# A minibinder against a YlxR domain-containing protein

The surface we are looking at is a helical face of a YlxR domain-containing protein from Leptotrichiaceae. Leucines, phenylalanines and a methionine make it greasy, while glutamates, a glutamine and a lysine lie among them. A 63-residue minibinder covers it with its second and third helices.

Target sequence: MMKLEKKREKNKSNIIRTCVITRANDKKEDLLRFVENSKGEYIYDDAQNIQNRGKYIKDDLEIFQKFFNKFKVEMKSAEKVLKHFEKKVNKENKDEHILRILEGLKNSEYLVYGIDENLDAMKNSIVKLLIIPSDINGKYVNKLKKIAKLNNVNIIFIEKQYSLKKIFLSEVKVVGVKTKKVVRGILNKMEVE

Starting binder: MDEEERRRIRELRRKILREYREENGGSNDPLDFFLFLLRYRRRHPEEVKYQDLVYIYFEEFSK

Every structure and every effect on binding here is computed by a model, and none is measured. Each candidate is made from the best design so far, which we call the reference, and compared with it. Substitutions are always in the binder.

## 1. p.Gln51Met and p.Phe61Val

Gln51, on helix 3, hydrogen-bonds to the target's Glu79. Phe61, in the closing loop, rests on the target's Gln65 and makes a backbone hydrogen bond to it. In this binder, the two substitutions are predicted to boost binding greatly, and the candidate becomes the reference.

Met51 lies against the target's Met75 and Glu79, and Val61 stays on Gln65, though the hydrogen bonds are gone. The binder's Val54 and Tyr55 reach the target's Ala78 and Met75, while its Pro30 and Leu31 leave Leu61. Better nonpolar packing along helix 3 may be the reason, but we cannot divide the credit.

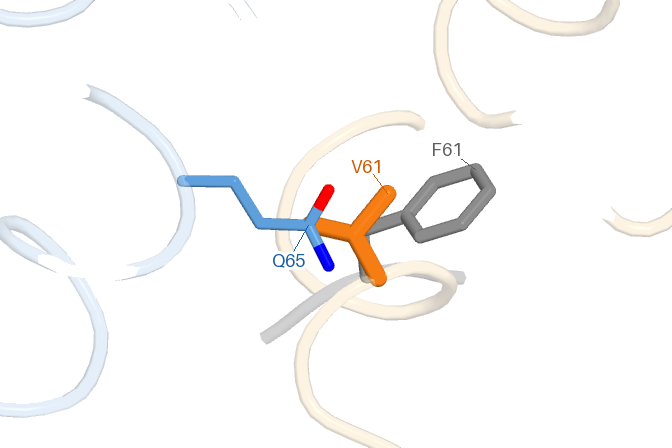
Here p.Phe61Val appears beside the target's Gln65, with the old side chain gray, the new one orange and target residues blue. Only one of the repeated predictions is pictured each time, with dashes for its possible hydrogen bonds; the text goes by what most predictions agree on, which may be fewer bonds.

## 2. p.Tyr50Gln and p.Val61Ala

Tyr50, on helix 3, lies over the target's Glu79 and Lys83, hydrogen-bonding to Glu86 and the backbone of Leu82 and Lys83. Val61 touches the target's Gln65. Relative to the reference, predicted binding deteriorates, so we keep neither substitution.

Gln50 retains the packing but loses the hydrogen bonds. Ala61 still meets Gln65 and adds a backbone hydrogen bond to the target's Asn69. Losing the broad ring at 50 is a plausible cost, although alanine may contribute.

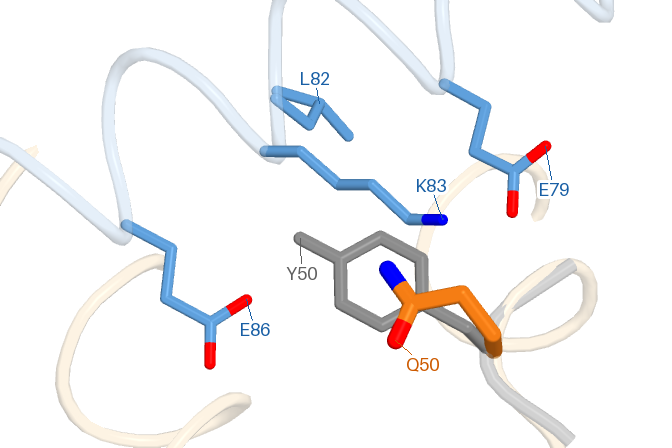
The substitution p.Tyr50Gln is drawn with the target's Glu79, Leu82, Lys83 and Glu86.

## 3. p.Tyr50Arg

Now Tyr50 changes alone, from its seat among the target's Glu79, Leu82, Lys83 and Glu86. This variant is predicted to be strongly affinity-lowering, and the reference stands.

The model cannot place the binder with confidence. Arginine might seem a natural partner for those glutamates, but Lys83 is close too, and a flexible, charged chain is probably a poor replacement for a flat ring.

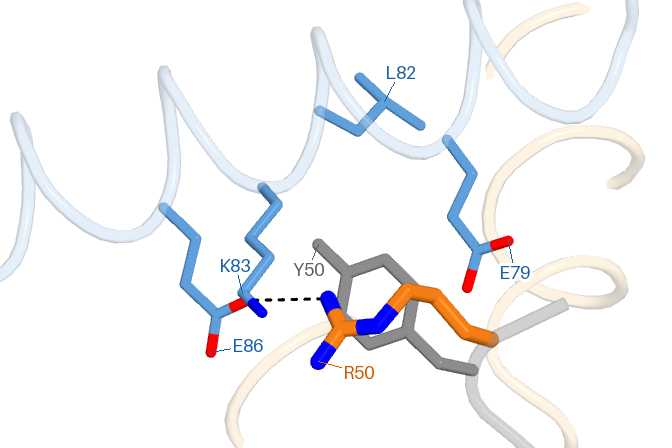
Around p.Tyr50Arg we see the target's Glu79, Leu82, Lys83 and Glu86.

## 4. p.Leu31Arg

Leu31, early in helix 2, only grazes the target's Leu61. From what the model says, p.Leu31Arg likely enhances binding, and we carry it forward.

Arg31 grazes the same leucine, so the contacts do not explain the gain. Perhaps a positive charge suits this edge, near the target's acidic Asp60 and Glu62.

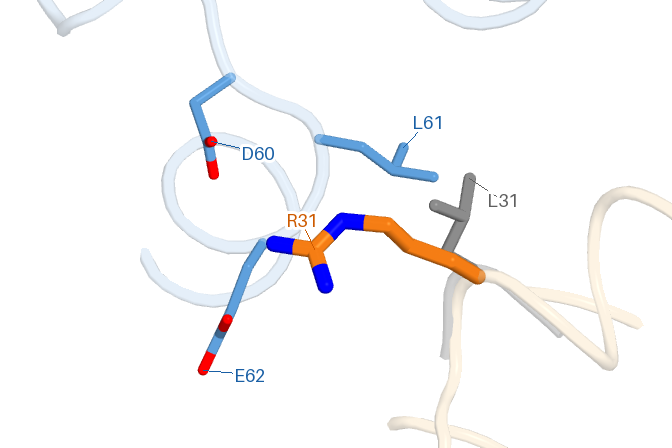
This view shows p.Leu31Arg with the target's Asp60, Leu61 and Glu62.

## 5. p.Leu38Gln and p.Met51Ile

Leu38, on helix 2, leans on the target's Glu86, and Met51 now lies along the target's Lys76 and Glu79. In this binder, the pair sharply reduces predicted binding and is dropped.

No reliable pose emerges. Glutamine makes a nonpolar contact polar, and isoleucine is shorter and stiffer than methionine; either could be responsible.

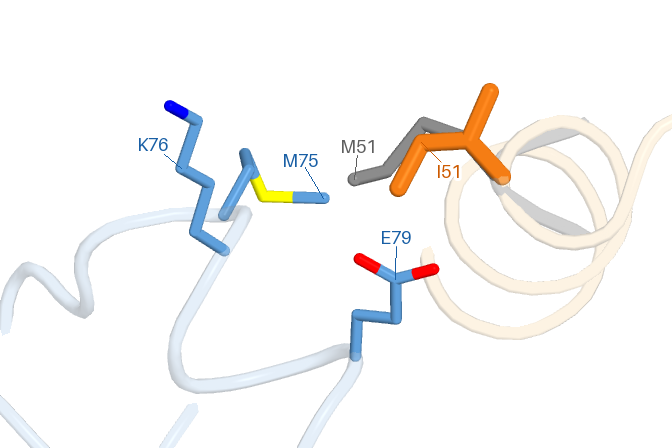
With the variant laid onto the earlier pose, p.Met51Ile appears by the target's Met75, Lys76 and Glu79.

## 6. p.Arg42Met and p.Phe58Tyr

Arg42, on helix 2, just brushes the target's Glu86. Phe58, on helix 3, nestles among the target's Phe64, Phe68 and Leu82. Against the reference, predicted binding deteriorates badly, so nothing carries over.

The binder's placement becomes uncertain. Tyrosine would push a hydroxyl into a greasy hollow, which is a reasonable suspect, but the lost arginine may matter too.

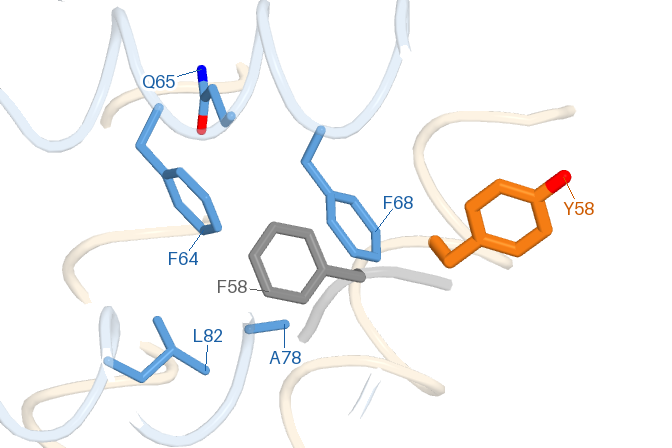
The target's Phe64, Gln65, Phe68, Ala78 and Leu82 surround p.Phe58Tyr.

## 7. p.Glu23Lys, p.Phe34Leu and p.Tyr50Phe

Glu23, on helix 1, has no lasting contact with the target. Phe34, on helix 2, sits against the target's Leu61, Leu82, Phe85 and Glu86, while Tyr50 covers Glu79 and Lys83 and hydrogen-bonds to Glu86. The model marks this variant as strongly affinity-lowering, and we set it aside.

The binder docks differently. Leu34 moves to the target's Phe68, Met75 and Leu82, and Phe50 takes over Leu61, Leu82, Phe85 and Val89; Lys23 stays clear. One ring largely replaces another, suggesting that this patch favors an aromatic group.

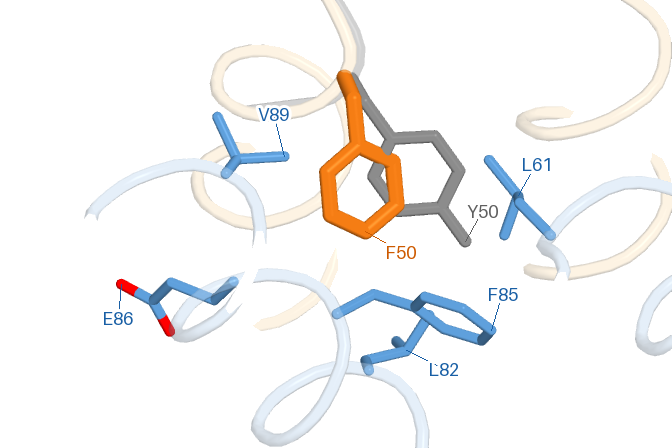
With the old binder laid onto the new pose, p.Tyr50Phe is shown with the target's Leu61, Leu82, Phe85, Glu86 and Val89.

## 8. p.Arg31Leu, p.Phe34Asp and p.Tyr55Met

Arg31 skims the target's Leu61, Phe34 fills the patch by the target's Leu82 and Phe85, and Tyr55, on helix 3, touches the target's Met75. According to the model, these substitutions likely diminish binding a great deal, and the reference holds.

We get no trustworthy complex. The first substitution undoes an earlier gain, and Asp34 would set a negative charge against nonpolar residues and beside the target's Glu86, which looks especially costly.

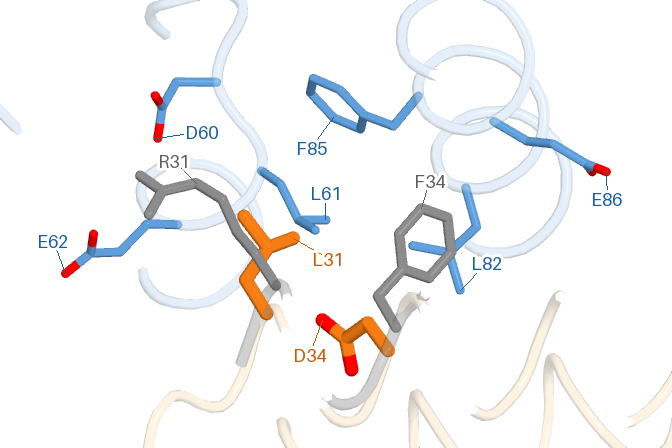
On the earlier pose, p.Phe34Asp and p.Arg31Leu are drawn with the target's Asp60, Leu61, Glu62, Leu82, Phe85 and Glu86.

## 9. p.Phe34His and p.Leu35Val

Phe34 occupies that same patch, and its neighbor Leu35 rests on the target's Val89. In this binder, the substitutions are expected to reduce binding severely, so both are discarded.

Again the pose is unresolved. Histidine keeps a ring, but a smaller, more polar one, and valine is less favorable in a helix than leucine. Both may contribute.

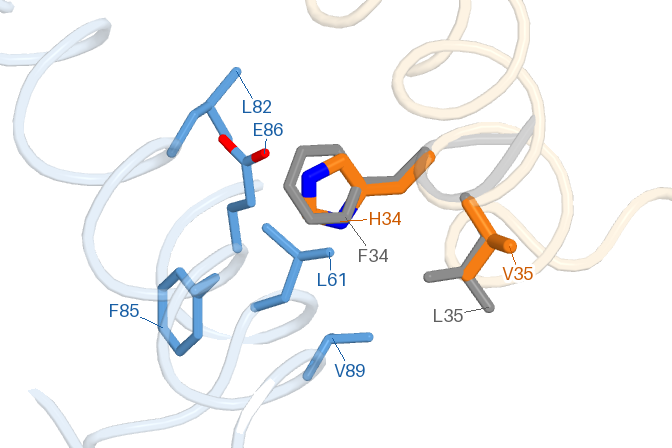
Overlaid on the earlier pose, p.Phe34His and p.Leu35Val face the target's Leu61, Leu82, Phe85, Glu86 and Val89.

## 10. p.Tyr57Glu and p.Phe58Tyr

Tyr57, on helix 3, contacts the target's Leu61 and Leu82 and hydrogen-bonds to Gln65. Phe58 sits in the hollow by the target's Phe64 and Phe68. Predicted binding falls far below that of the reference, which stays.

The model settles on no convincing arrangement. Both substitutions bring polarity to greasy ground, and this is another steep loss involving Tyr58, though again it is not alone.

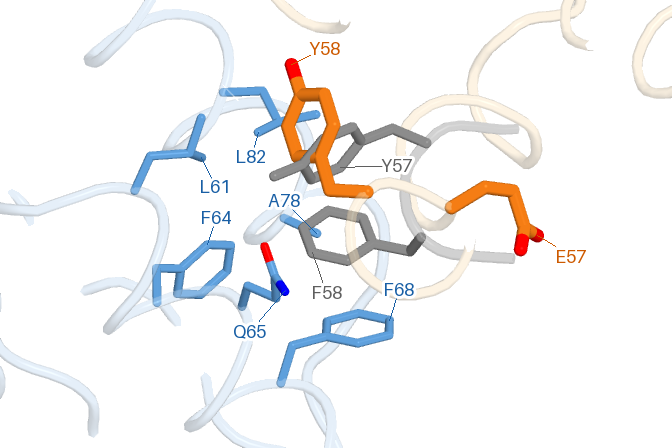
The earlier pose frames p.Phe58Tyr and p.Tyr57Glu with the target's Leu61, Phe64, Gln65, Phe68, Ala78 and Leu82.

## 11. p.Phe34Glu, p.Tyr50Asn and p.Val54Ile

Phe34 and Tyr50 both touch the target's Glu86, and Val54, on helix 3, fits against the target's Ala78, Glu79 and Leu82. This variant is computed to be heavily affinity-lowering, and we leave it behind.

There is no dependable pose to inspect. Two rings give way to polar side chains, which probably overwhelms whatever isoleucine does.

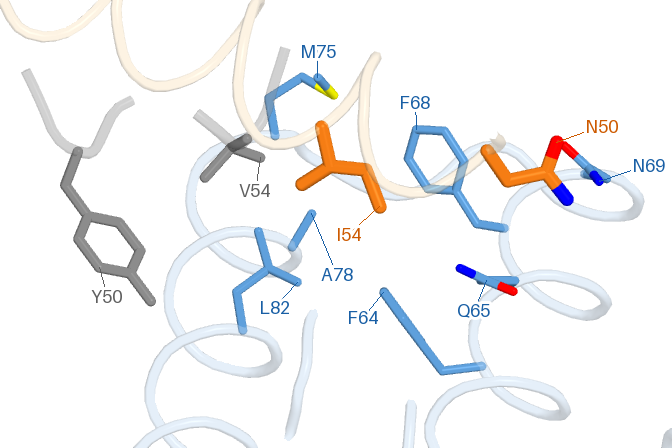
Here p.Val54Ile and p.Tyr50Asn appear with the target's Phe64, Gln65, Phe68, Asn69, Met75, Ala78 and Leu82.

## 12. p.Phe34Tyr

This time Phe34 changes alone, in its place against the target's Leu61, Leu82, Phe85 and Glu86. From what the model says, p.Phe34Tyr likely has little effect on binding, and the reference keeps phenylalanine.

Tyr34 preserves the nonpolar contacts and hydrogen-bonds to the backbone of the target's Leu82 and Glu86. The large ring seems to be what matters, with the new bonds perhaps just repaying the cost of burying a hydroxyl.

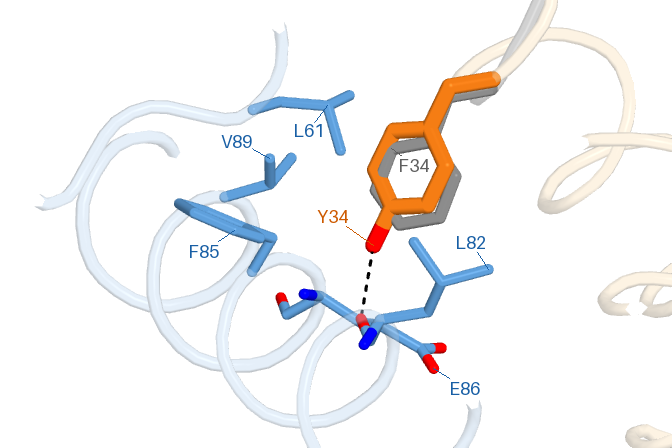
We see p.Phe34Tyr among the target's Leu61, Leu82, Phe85, Glu86 and Val89.

## 13. p.Tyr50Gln, p.Met51His and p.Phe58Leu

Tyr50 spans the target's Glu79, Lys83 and Glu86, Met51 meets Lys76 and Glu79, and Phe58 contacts Phe64, Phe68 and Leu82. In this binder, the three substitutions greatly reduce predicted binding, and none is kept.

Gln50 holds only a hydrogen bond to the target's Glu86, His51 scarcely reaches Glu79, and Leu58 loses Phe64. The binder's Leu38 gains the target's Val89, but that apparently cannot offset thinner packing along helix 3.

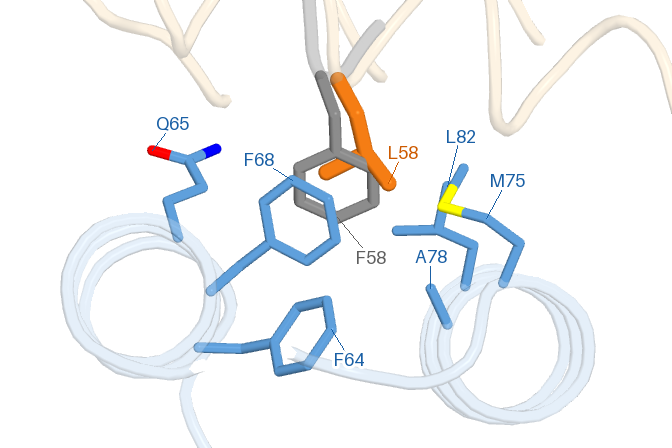
The substitution p.Phe58Leu is shown against the target's Phe64, Gln65, Phe68, Met75, Ala78 and Leu82.

## 14. p.Pro30Val, p.Tyr50Phe and p.Tyr57Phe

Pro30, at the start of helix 2, touches the target's Gln65. Tyr50 lies on the target's Glu79 and Lys83, and Tyr57 on Leu61 and Leu82; they hydrogen-bond to Glu86 and Gln65, respectively. Relative to the reference, predicted binding improves, and this candidate takes its place.

Val30 reaches the target's Leu61, Glu62 and Gln65. Phe50 covers Glu79, Leu82, Lys83 and Glu86, and Phe57 covers Leu61, Gln65 and Leu82. The binder's Met51 regains the target's Met75, while its Ser62 loses a hydrogen bond to Asn69. Broader packing seems to outweigh the lost bonds, though no substitution is isolated. Phe50 evidently need not cause the shift seen in candidate 7.

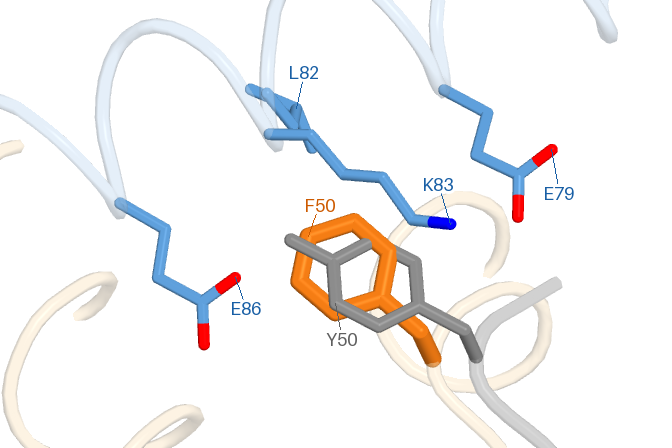
This close-up places p.Tyr50Phe with the target's Glu79, Leu82, Lys83 and Glu86.

## 15. p.Tyr55Thr, p.Phe58Leu and p.Glu60Ile

Tyr55 touches the target's Met75, Phe58 meets Phe64, Gln65, Phe68 and Leu82, and Glu60, in the closing loop, lies on Phe68 and Met75. This variant is predicted to be roughly affinity-preserving, so the reference remains.

Thr55 and Ile60 make no stable contact, and Leu58 shifts to the target's Phe68 and Met75. The binder's Val30 and Val54 lose some packing, while its Val61 gains a backbone hydrogen bond to the target's Gln65. The contacts do not fully explain this tolerance, but leucine can apparently serve at 58 in this setting.

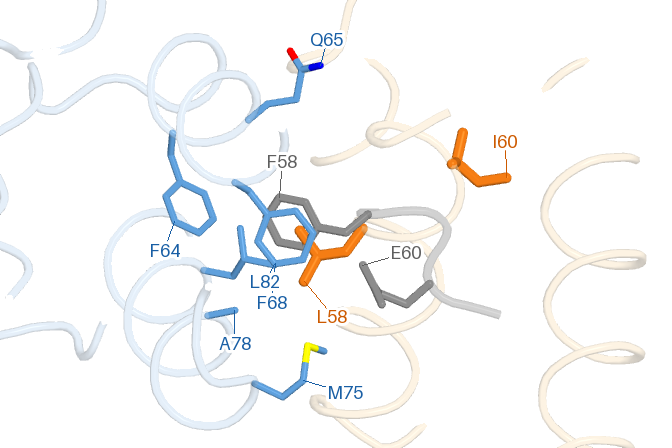
Both p.Phe58Leu and p.Glu60Ile are drawn with the target's Phe64, Gln65, Phe68, Met75, Ala78 and Leu82.

## 16. p.Arg13Gly, p.Leu35Glu and p.Val61Phe

Arg13, on helix 1, and Val61 make no persistent contact in this reference, while Leu35 rests on the target's Val89. By the model's account, these substitutions likely leave binding about where it is, and we do not adopt them.

Gly13 and Phe61 also stay off the target, and Glu35 still touches Val89. The binder's Phe34 gains that valine, while its Met51 loses the target's Met75. Position 35 is probably exposed enough to accept a charge.

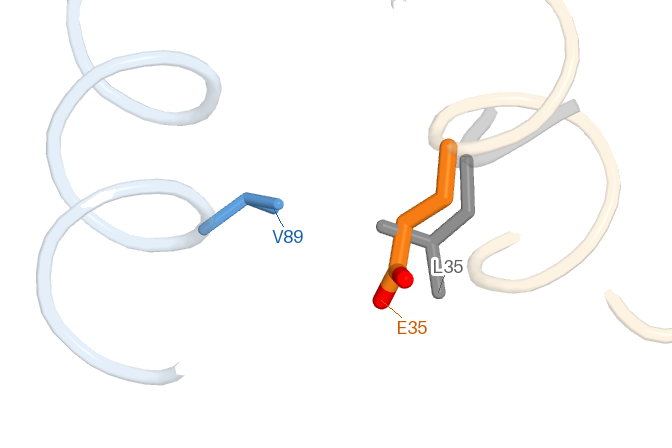
Here p.Leu35Glu sits next to the target's Val89.

## What this target wants

The best design is candidate 14, predicted to bind far better than the start, with a confidently modelled interface. It carries p.Pro30Val, p.Leu31Arg, p.Tyr50Phe, p.Gln51Met, p.Tyr57Phe and p.Phe61Val.

Final binder: MDEEERRRIRELRRKILREYREENGGSNDVRDFFLFLLRYRRRHPEEVKFMDLVYIFFEEVSK

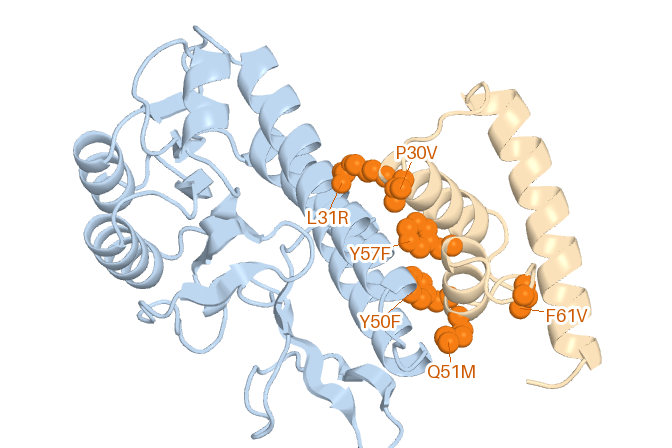
The whole final complex shows the target in pale blue and the binder in pale orange, with side chains that differ from the start as orange spheres.

The predictions favor a nonpolar core around the target's Leu82, built from binder positions 34, 50, 54, 57 and 58. Position 34 takes phenylalanine or tyrosine against the target's Leu61 and Phe85. Positions 50 and 57 suit aromatic rings, with no apparent need for hydroxyls. Valine fits at 54, and phenylalanine at 58 faces the target's Phe64 and Phe68, with leucine tolerated in one combination.

Around that core, the model favors designs with Val30, Leu38 and Met51, and with Arg31, which in the final structure forms a salt bridge to the target's Glu92. Binder positions 35, 55, 60 and 61 look more forgiving.

The predictions argue against arginine at 50 and, less directly because other substitutions came along, against small or charged residues at 34, polar replacements for the rings at 50 and 57, and tyrosine at 58. Despite this target's many charges, they favor keeping the center greasy and placing charge at the rim.